The target is a protein-tyrosine-phosphatase from Pseudomonadota.

Target sequence: MVQLPYRSVLFVCLGNICRSPLAEGVFRAVLAGEGKGGHVSIDSAGTNGYHTGEAPDRRSIRVARHHGIDISDQRCRQLTPGDFASFDLILGMDRGNMKAIAARQPAGATATAGLFNELALGEPQEIPDPYYGTDADFERVYRMVLAASKGLSRLF

Starting nanobody binder, numbered sequentially along its chain: QVQLAETGGGLVQPGGARTLSCAASESVSKLVFVGWYRQAPGKPRELVAEILKSGITIYGDSLKGRFTISRDNAANTVNLQMNNLAPEDTALYYCNAELLRDLDFTDYWGQGTQVTVSS

Folding the sequences together gives this model.
Amino acid sequence: MVQLPYRSVLFVCLGNICRSPLAEGVFRAVLAGEGKGGHVSIDSAGTNGYHTGEAPDRRSIRVARHHGIDISDQRCRQLTPGDFASFDLILGMDRGNMKAIAARQPAGATATAGLFNELALGEPQEIPDPYYGTDADFERVYRMVLAASKGLSRLF
Amino acid sequence: QVQLAETGGGLVQPGGARTLSCAASESVSKLVFVGWYRQAPGKPRELVAEILKSGITIYGDSLKGRFTISRDNAANTVNLQMNNLAPEDTALYYCNAELLRDLDFTDYWGQGTQVTVSS
């Protein structure tokens, strides 16, 4: 079986302020550490546009920075129909994200959509929304995103 | 600790075929990555094939579709079917696996099995 290389990925969560900005930053760092990052397009978006134009949640910025990753220059945006043509992979954090992605996917779209943990690691678990949580919840999300990013890098 | 045991090596004539098998002490369905690497004398170890827990397979660039990796959950093995073997395929073939526990990857290697293609 021939495995086609992926060259682009869009990480999606609800608001694009907590989980998907962190996933974008962490995956970029993982690829860079493996010498793979030069030709890979990496971005993030939300299923809604409520936070459009805002930086990521301060707690996501803080946990990323604690691990040497700066996501503070990212700006929130909403998923668009064009994304389904621009990205090889569109990865949701939870099943609510996957439902919203499916509802927005244009007919004939070429992007592969899937749950981040499942595609990267074969794990059915979701990456939980830390929005109402503590710093410990943001640290746990970071570690889940890191493990999934290491698995995902094998496909790039 | 995961233990990996390779079988199926030996001497083979050019153009021949051989199946390598890797038996694991853990269920192969729990391994995030499992696959085969090879090392010829004087050369660096190189990826031959890998199968992810998701079922996705990855092959090293030099193989040109001659090799197939598969996971057999019933036998608890990961198998490498090698076809149209040539002297450049002579190498020590290693099974490798990675297990994820508490969000940390741990890497395991077998002792290797020798495949020798007569010249």
């Amino acid at each position: 079986m021939v495995q086609l290389p992926y060259r682009s990925v869009l990480f999606v969560c609800l608001g694009n302020i907590c989980r998907s900005p962190l996933a974008e930053g962490v995956f970029r760092a993982v690829l860079a550490g493996e010498g793979k990052g030069g030709h890979v397009s990496i971005d993030s978006a939300g299923t809604n546009g409520y936070h459009t134009g805002e930086a990521p949640d301060r707690r996501s910025i803080r946990v990323a920075r604690h691990h040497g990753i700066d996501i503070s220059d990212q700006r929130c945006r909403q998923l668009t129909p064009g994304d389904f043509a621009s990205f090889d992979l569109i990865l949701g954090m939870d099943r609510g994200n996957m439902k919203a992605i499916a509802a927005r996917q244009p007919a004939g779209a070429t992007a592969t959509a899937g749950l981040f943990n499942e595609l990267a690691l074969g794990e059915p678990q979701e990456i939980p929304d830390p929005y109402y949580g503590t710093d410990a919840d943001f640290e746990r999300v970071y570690r889940m995103v890191l493990a999934a990013s290491k698995g995902l890098s094998r496909l790039f | 600790q995961v233990q990996l045991a390779e079988t199926g090596g030996g001497l083979v004539q050019p153009g021949g075929a051989r199946t390598l098998s890797c038996a694991a002490s853990e269920s192969v369905s729990k391994l995030v990555f499992v696959g085969w690497y090879r090392q010829a004398p004087g050369k660096p170890r190189e990826l031959v094939a890998e199968i992810l827990k998701s079922g996705i397979t990855i092959y090293g660039d030099s193989l040109k579709g001659r090799f197939t990796i598969s996971r057999d959950n019933a036998a608890n093995t990961v198998n490498l079917q090698m076809n149209n073997l040539a002297p450049e395929d002579t190498a020590l073939y290693y099974c490798n696996a990675e297990l994820l526990r508490d969000l940390d990857f741990t890497d395991y290697w077998g002792q290797g099995t020798q495949v020798t293609v007569s010249s």

Every structure and outcome here reflects a computer model's picture of the interface rather than a laboratory measurement.

Problem: The binder's Val32, in CDR1, rests against target Leu121. What follows from swapping valine 32 to threonine?

Solution: Predicted binding is stronger, and this variant becomes the parent sequence, the basis for the next trial. Thr32 still touches target Leu121. Threonine adds a hydroxyl while keeping valine's branched shape, but the contacts do not explain the gain.

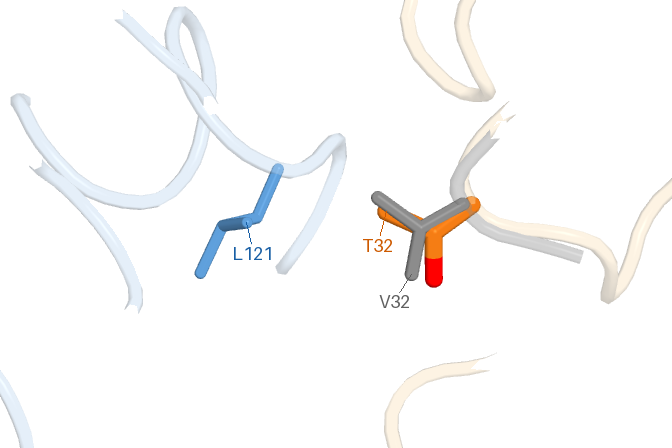
Valine 32 to threonine beside target Leu121, with the old side chain gray, the new one orange and the target blue. The close-ups each come from a single predicted structure, whose polar contacts are dashed; the text counts only contacts that most of the models share.

Problem: This trial swaps isoleucine 58 to valine, glutamate 98 to alanine and leucine 100 to phenylalanine. Ile58 lies against target Arg154 and Leu155, Glu98 forms a salt bridge with that arginine, and Leu100 touches target Leu121. How does the binder fare?

Solution: Predicted binding is much weaker, so the parent sequence stays. Val58 and Ala98 only graze the target, while Phe100 meets target Leu121, Glu123 and Ala147. Lost contacts or an awkwardly large ring could be responsible, but the swaps cannot be separated.

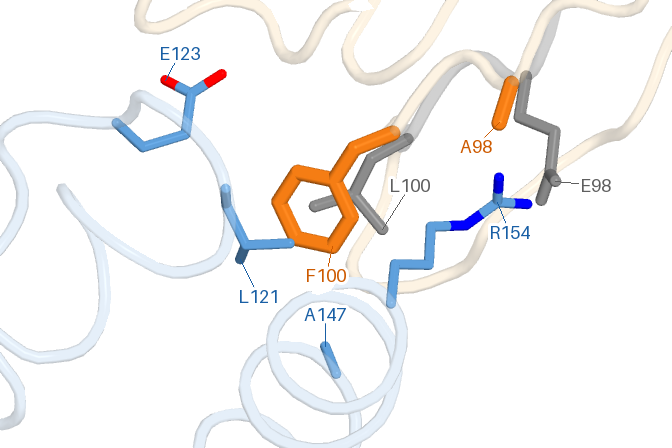
Leucine 100 to phenylalanine and glutamate 98 to alanine, with target Leu121, Glu123, Ala147 and Arg154.

Problem: Binder Phe33 covers target Gly151 and Arg154, Ser54 skims target Glu118, Leu119 and Gly122, and Phe105 sits on target Leu121, Ala147 and Lys150. What comes of swapping phenylalanine 33 to leucine, serine 54 to aspartate and phenylalanine 105 to leucine?

Solution: The swaps are dropped, as predicted binding is far weaker. The binder can no longer be placed reliably. Removing aromatic rings and putting a negative charge near target Glu118 are both plausible costs.

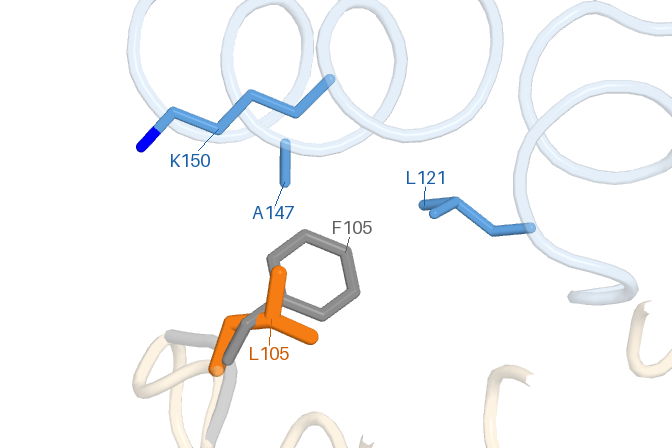
Phenylalanine 105 to leucine, laid onto the earlier pose, with target Leu121, Ala147 and Lys150.

Problem: Binder Glu50 forms a salt bridge with target Arg154, and Leu103 touches target Arg143 and Met144. What happens on swapping glutamate 50 to tyrosine and leucine 103 to isoleucine?

Solution: Predicted binding becomes much weaker, and neither swap is kept. The binder shifts, pulling its Ile56 off target Leu155 and its Ile58 off target Arg154. Tyr50 leans on that arginine without pairing charges. Ile103 meets target Arg143 and Leu146 and makes a backbone hydrogen bond to target Lys150. The missing salt bridge may matter, as may isoleucine's different branching.

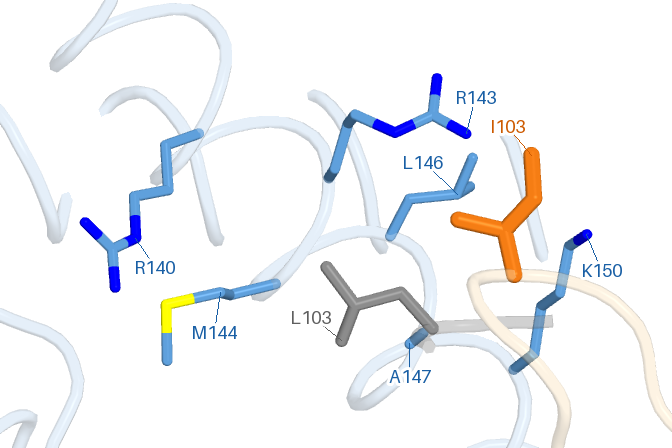
Leucine 103 to isoleucine, with target Arg143, Met144, Leu146 and Lys150.

Problem: Binder Ile58 contacts target Arg154 and Leu155. What does swapping isoleucine 58 to threonine do?

Solution: Predicted binding is about the same, and the parent sequence stands. Thr58 only brushes target Leu4, Arg154 and Leu155, which suggests that close packing here contributes little.

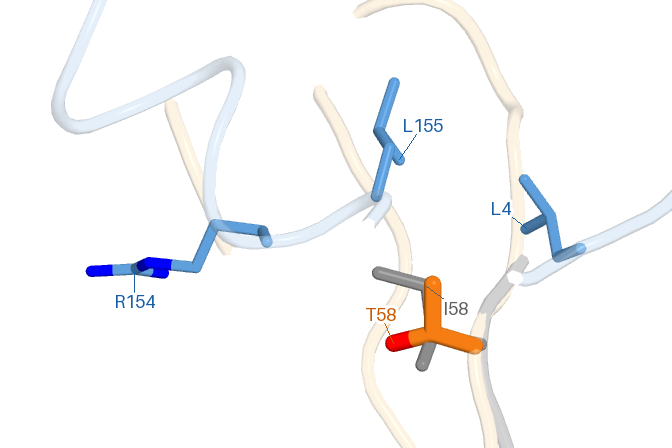
Isoleucine 58 to threonine, with target Leu4, Arg154 and Leu155.

Problem: Binder Thr32 touches target Leu121, and Ile56 touches target Leu155. What results from swapping threonine 32 to asparagine and isoleucine 56 to alanine?

Solution: Far weaker predicted binding rules the pair out. No dependable pose emerges. Both swaps remove a beta-branched side chain from beside a target leucine, so either might cost hydrophobic packing.

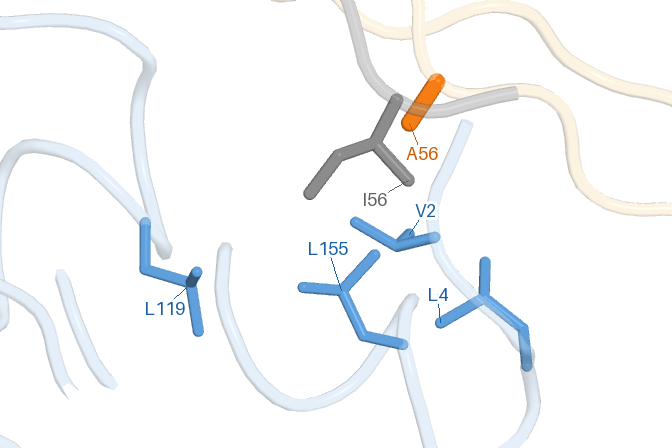
Isoleucine 56 to alanine, with target Val2, Leu4, Leu119 and Leu155.

Problem: This trial swaps isoleucine 58 to valine, glutamate 98 to histidine and aspartate 104 to glutamate. Ile58 meets target Arg154 and Leu155, Glu98 pairs with that arginine's charge, and Asp104 has no consistent target partner. What is the effect?

Solution: Predicted binding is stronger, and all three swaps enter the parent sequence. Val58 and His98 make only glancing contact, while Glu104 gains a salt bridge with target Arg143. Glutamate's longer reach may explain the gain, though it is not tested alone. The salt bridge from binder position 98 appears dispensable in this setting.

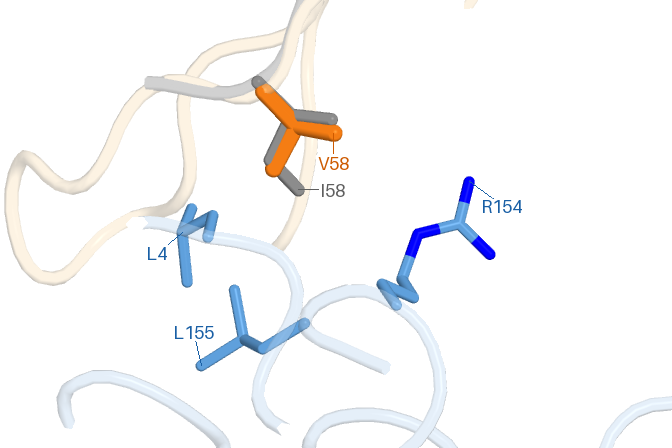
Isoleucine 58 to valine, with target Leu4, Arg154 and Leu155.

Problem: Binder Phe33 lies on target Gly151 and Arg154, Leu100 touches target Leu121 and Ala147, and Asp102 makes a backbone hydrogen bond to target Arg143. How does the binder respond to swapping phenylalanine 33 to tyrosine, leucine 100 to methionine and aspartate 102 to proline?

Solution: Its predicted binding is much weaker, leaving the parent sequence unchanged. The pose is too uncertain to read contacts from. Tyrosine's hydroxyl might crowd the target, methionine might fit less well, or proline might distort CDR3.

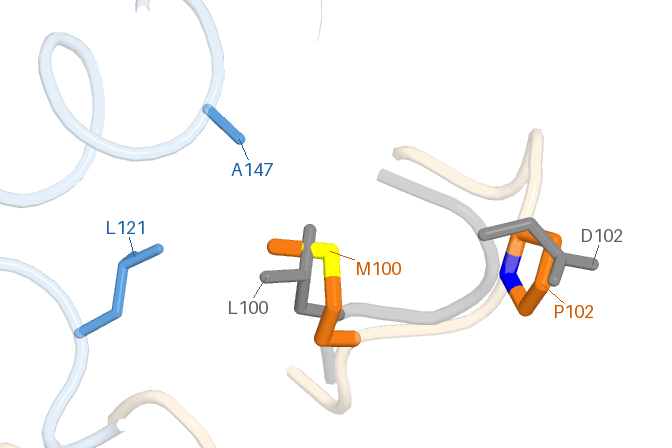
Leucine 100 to methionine and aspartate 102 to proline, laid onto the earlier pose, with target Leu121 and Ala147.

Problem: Binder Phe105 nestles against target Leu121, Ala147 and Lys150. What if the only swap is phenylalanine 105 to valine?

Solution: Predicted binding is far weaker, so Phe105 stays. Val105 scarcely reaches target Ala147, and binder Leu100 trades target Leu121 for Glu123. Valine is hydrophobic but probably too small to cover this patch.

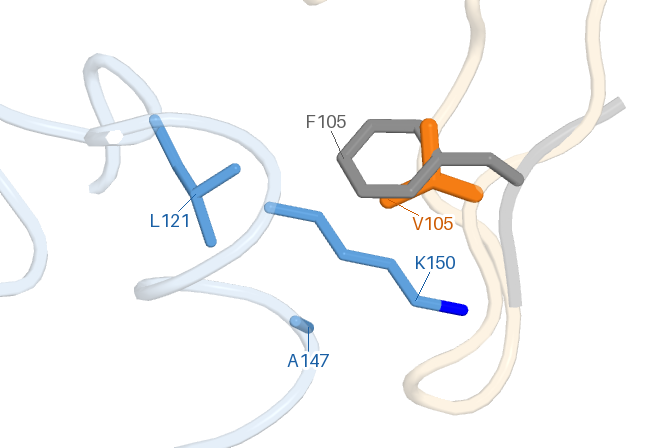
Phenylalanine 105 to valine, with target Leu121, Ala147 and Lys150.

Problem: Binder Lys53 touches Gly122 in a target loop and forms a salt bridge with the neighboring Glu123. How does lysine 53 to histidine compare?

Solution: It gives much weaker predicted binding and is discarded. His53 still touches target Gly122 and hydrogen bonds to its backbone, but the salt bridge disappears. Shorter and mostly neutral, histidine seems unable to replace lysine's charge pairing.

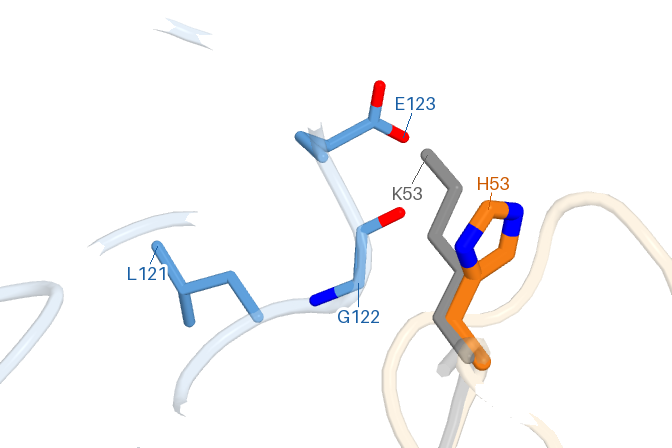
Lysine 53 to histidine, with target Leu121, Gly122 and Glu123.

Problem: Binder Phe33 rests on a target helix at Gly151 and Arg154. What follows from swapping phenylalanine 33 to glutamate?

Solution: Predicted binding turns far weaker, and Phe33 is retained. No reliable placement is found. Although glutamate could in principle pair with the arginine, glycine leaves a flat stretch of helix that likely suits a nonpolar ring better than a buried charge.

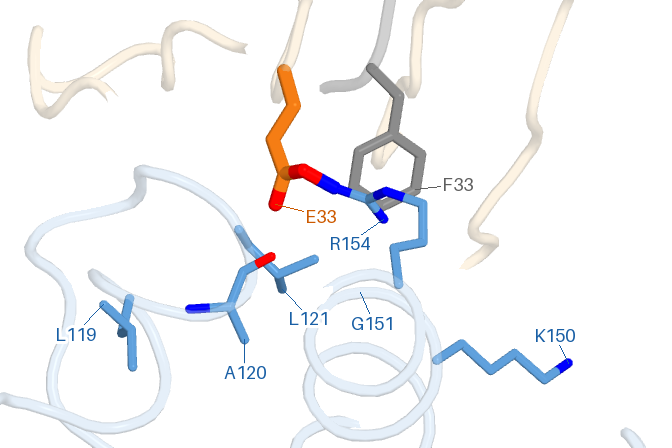
Phenylalanine 33 to glutamate, with target Leu121, Lys150, Gly151 and Arg154.

Problem: Binder His98 grazes target Arg154, and Leu103 contacts target Arg143 and Met144. What happens on swapping histidine 98 to glutamine and leucine 103 to tryptophan?

Solution: Stronger predicted binding makes this the new parent sequence. Gln98 hydrogen bonds to target Arg154. Trp103 keeps leucine's partners and spreads onto target Asn117, Leu121, Gln125 and Ala147. The broad ring and the new hydrogen bond may both contribute.

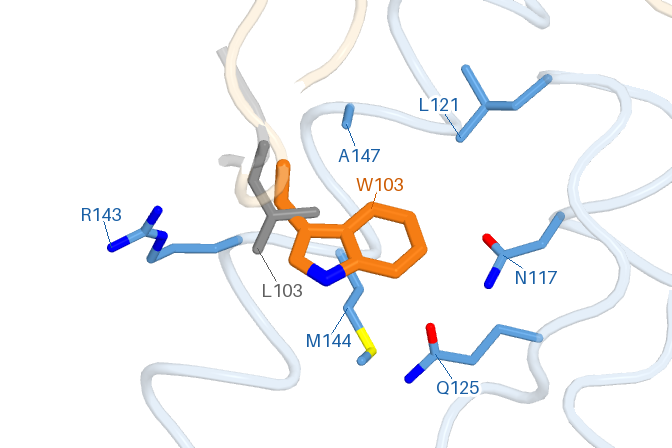
Leucine 103 to tryptophan, with target Asn117, Leu121, Gln125, Arg143, Met144 and Ala147.

Problem: Binder Glu104 forms a salt bridge with target Arg143, and Phe105 covers target Leu121, Ala147 and Lys150. What comes of swapping glutamate 104 to valine and phenylalanine 105 to proline?

Solution: Predicted binding is much weaker, and both swaps are set aside. Neither new residue holds a steady target contact. Binder Gln98 and Asp102 also lose their hydrogen bonds, and Phe33 leaves target Gly151, although Trp103 gains target Glu123. Losing the ring at 105 could suffice, judging by the earlier valine there, and the broken salt bridge may add to it.

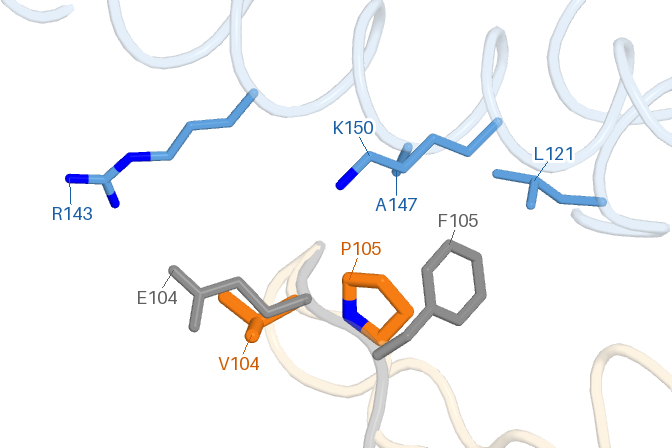
Phenylalanine 105 to proline and glutamate 104 to valine, with target Leu121, Arg143, Ala147 and Lys150.

Problem: Binder Trp103 spans target Asn117, Leu121, Gln125, Arg143, Met144 and Ala147. What does swapping tryptophan 103 to tyrosine do?

Solution: Predicted binding is weaker, so tryptophan remains. Tyr103 retains only target Arg143 and Met144. Binder Leu100 picks up target Ala147, but Asp102 loses its backbone hydrogen bond to target Arg143. This lone swap suggests that tryptophan's breadth matters beyond simply being aromatic.

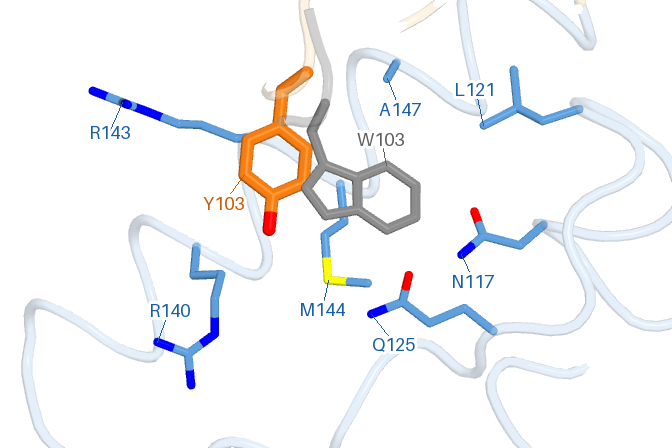
Tryptophan 103 to tyrosine, with target Asn117, Leu121, Gln125, Arg143, Met144 and Ala147.

Problem: Binder Ser54 skims target Glu118, Leu119 and Gly122, Gln98 hydrogen bonds to target Arg154, and Phe105 sits on target Leu121, Ala147 and Lys150. What results from swapping serine 54 to tyrosine, glutamine 98 to tyrosine and phenylalanine 105 to asparagine?

Solution: Predicted binding is far weaker, and the parent sequence stands. The binder has no trustworthy pose. A small polar residue at 105 probably forfeits hydrophobic packing, though either tyrosine could also cause crowding.

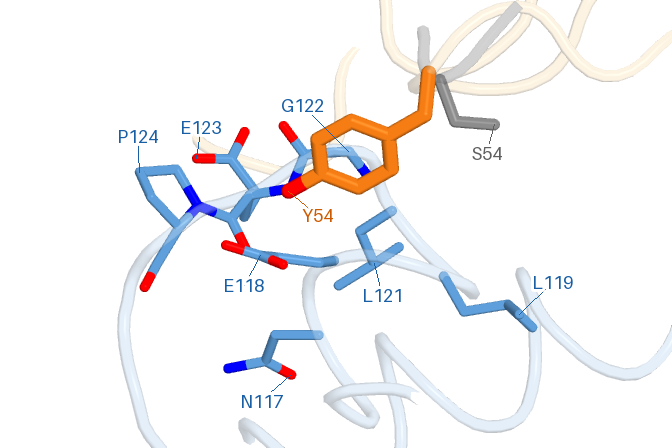
Serine 54 to tyrosine, laid onto the earlier pose, with target Glu118, Leu119 and Gly122.

The best design overall carries valine 32 to threonine, isoleucine 58 to valine, glutamate 98 to glutamine, leucine 103 to tryptophan and aspartate 104 to glutamate. Its predicted binding is far stronger than the starting nanobody's, and its interface is modelled with confidence.

Final sequence: QVQLAETGGGLVQPGGARTLSCAASESVSKLTFVGWYRQAPGKPRELVAEILKSGITVYGDSLKGRFTISRDNAANTVNLQMNNLAPEDTALYYCNAQLLRDWEFTDYWGQGTQVTVSS

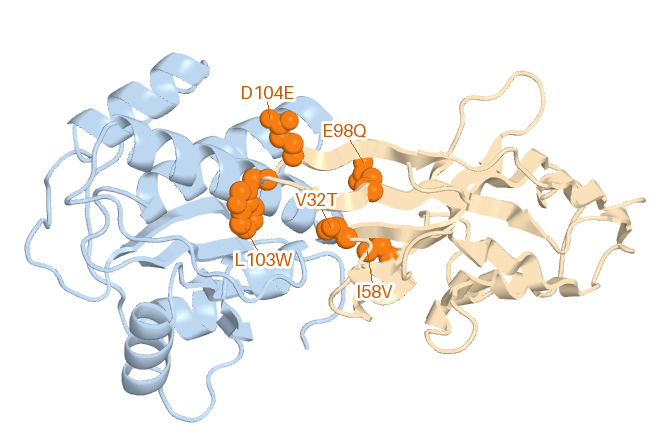
The whole final complex, with the target pale blue, the binder pale orange and side chains that differ from the start as orange spheres.

Against this target, the predictions favor a binder with an aromatic core: Phe33 over target Gly151 and Arg154, with Trp103 and Phe105 around target Leu121 and Ala147. Replacing any of these alone weakens predicted binding. Beside them, binder Thr32, preferred to valine, and Leu100 touch target Leu121, while binder Leu52 and Ile56 cover target Leu155.

The predictions also favor complementary polar partners: binder Lys53 for target Glu123, binder Glu50 and Gln98 for target Arg154, and binder Asp102 and Glu104 for target Arg143. Of these, only Lys53 is tested alone. Binder position 58 tolerates smaller side chains. The changes to avoid are shrinking the core rings, putting a negative charge at binder position 33 and giving up the positive charge at 53.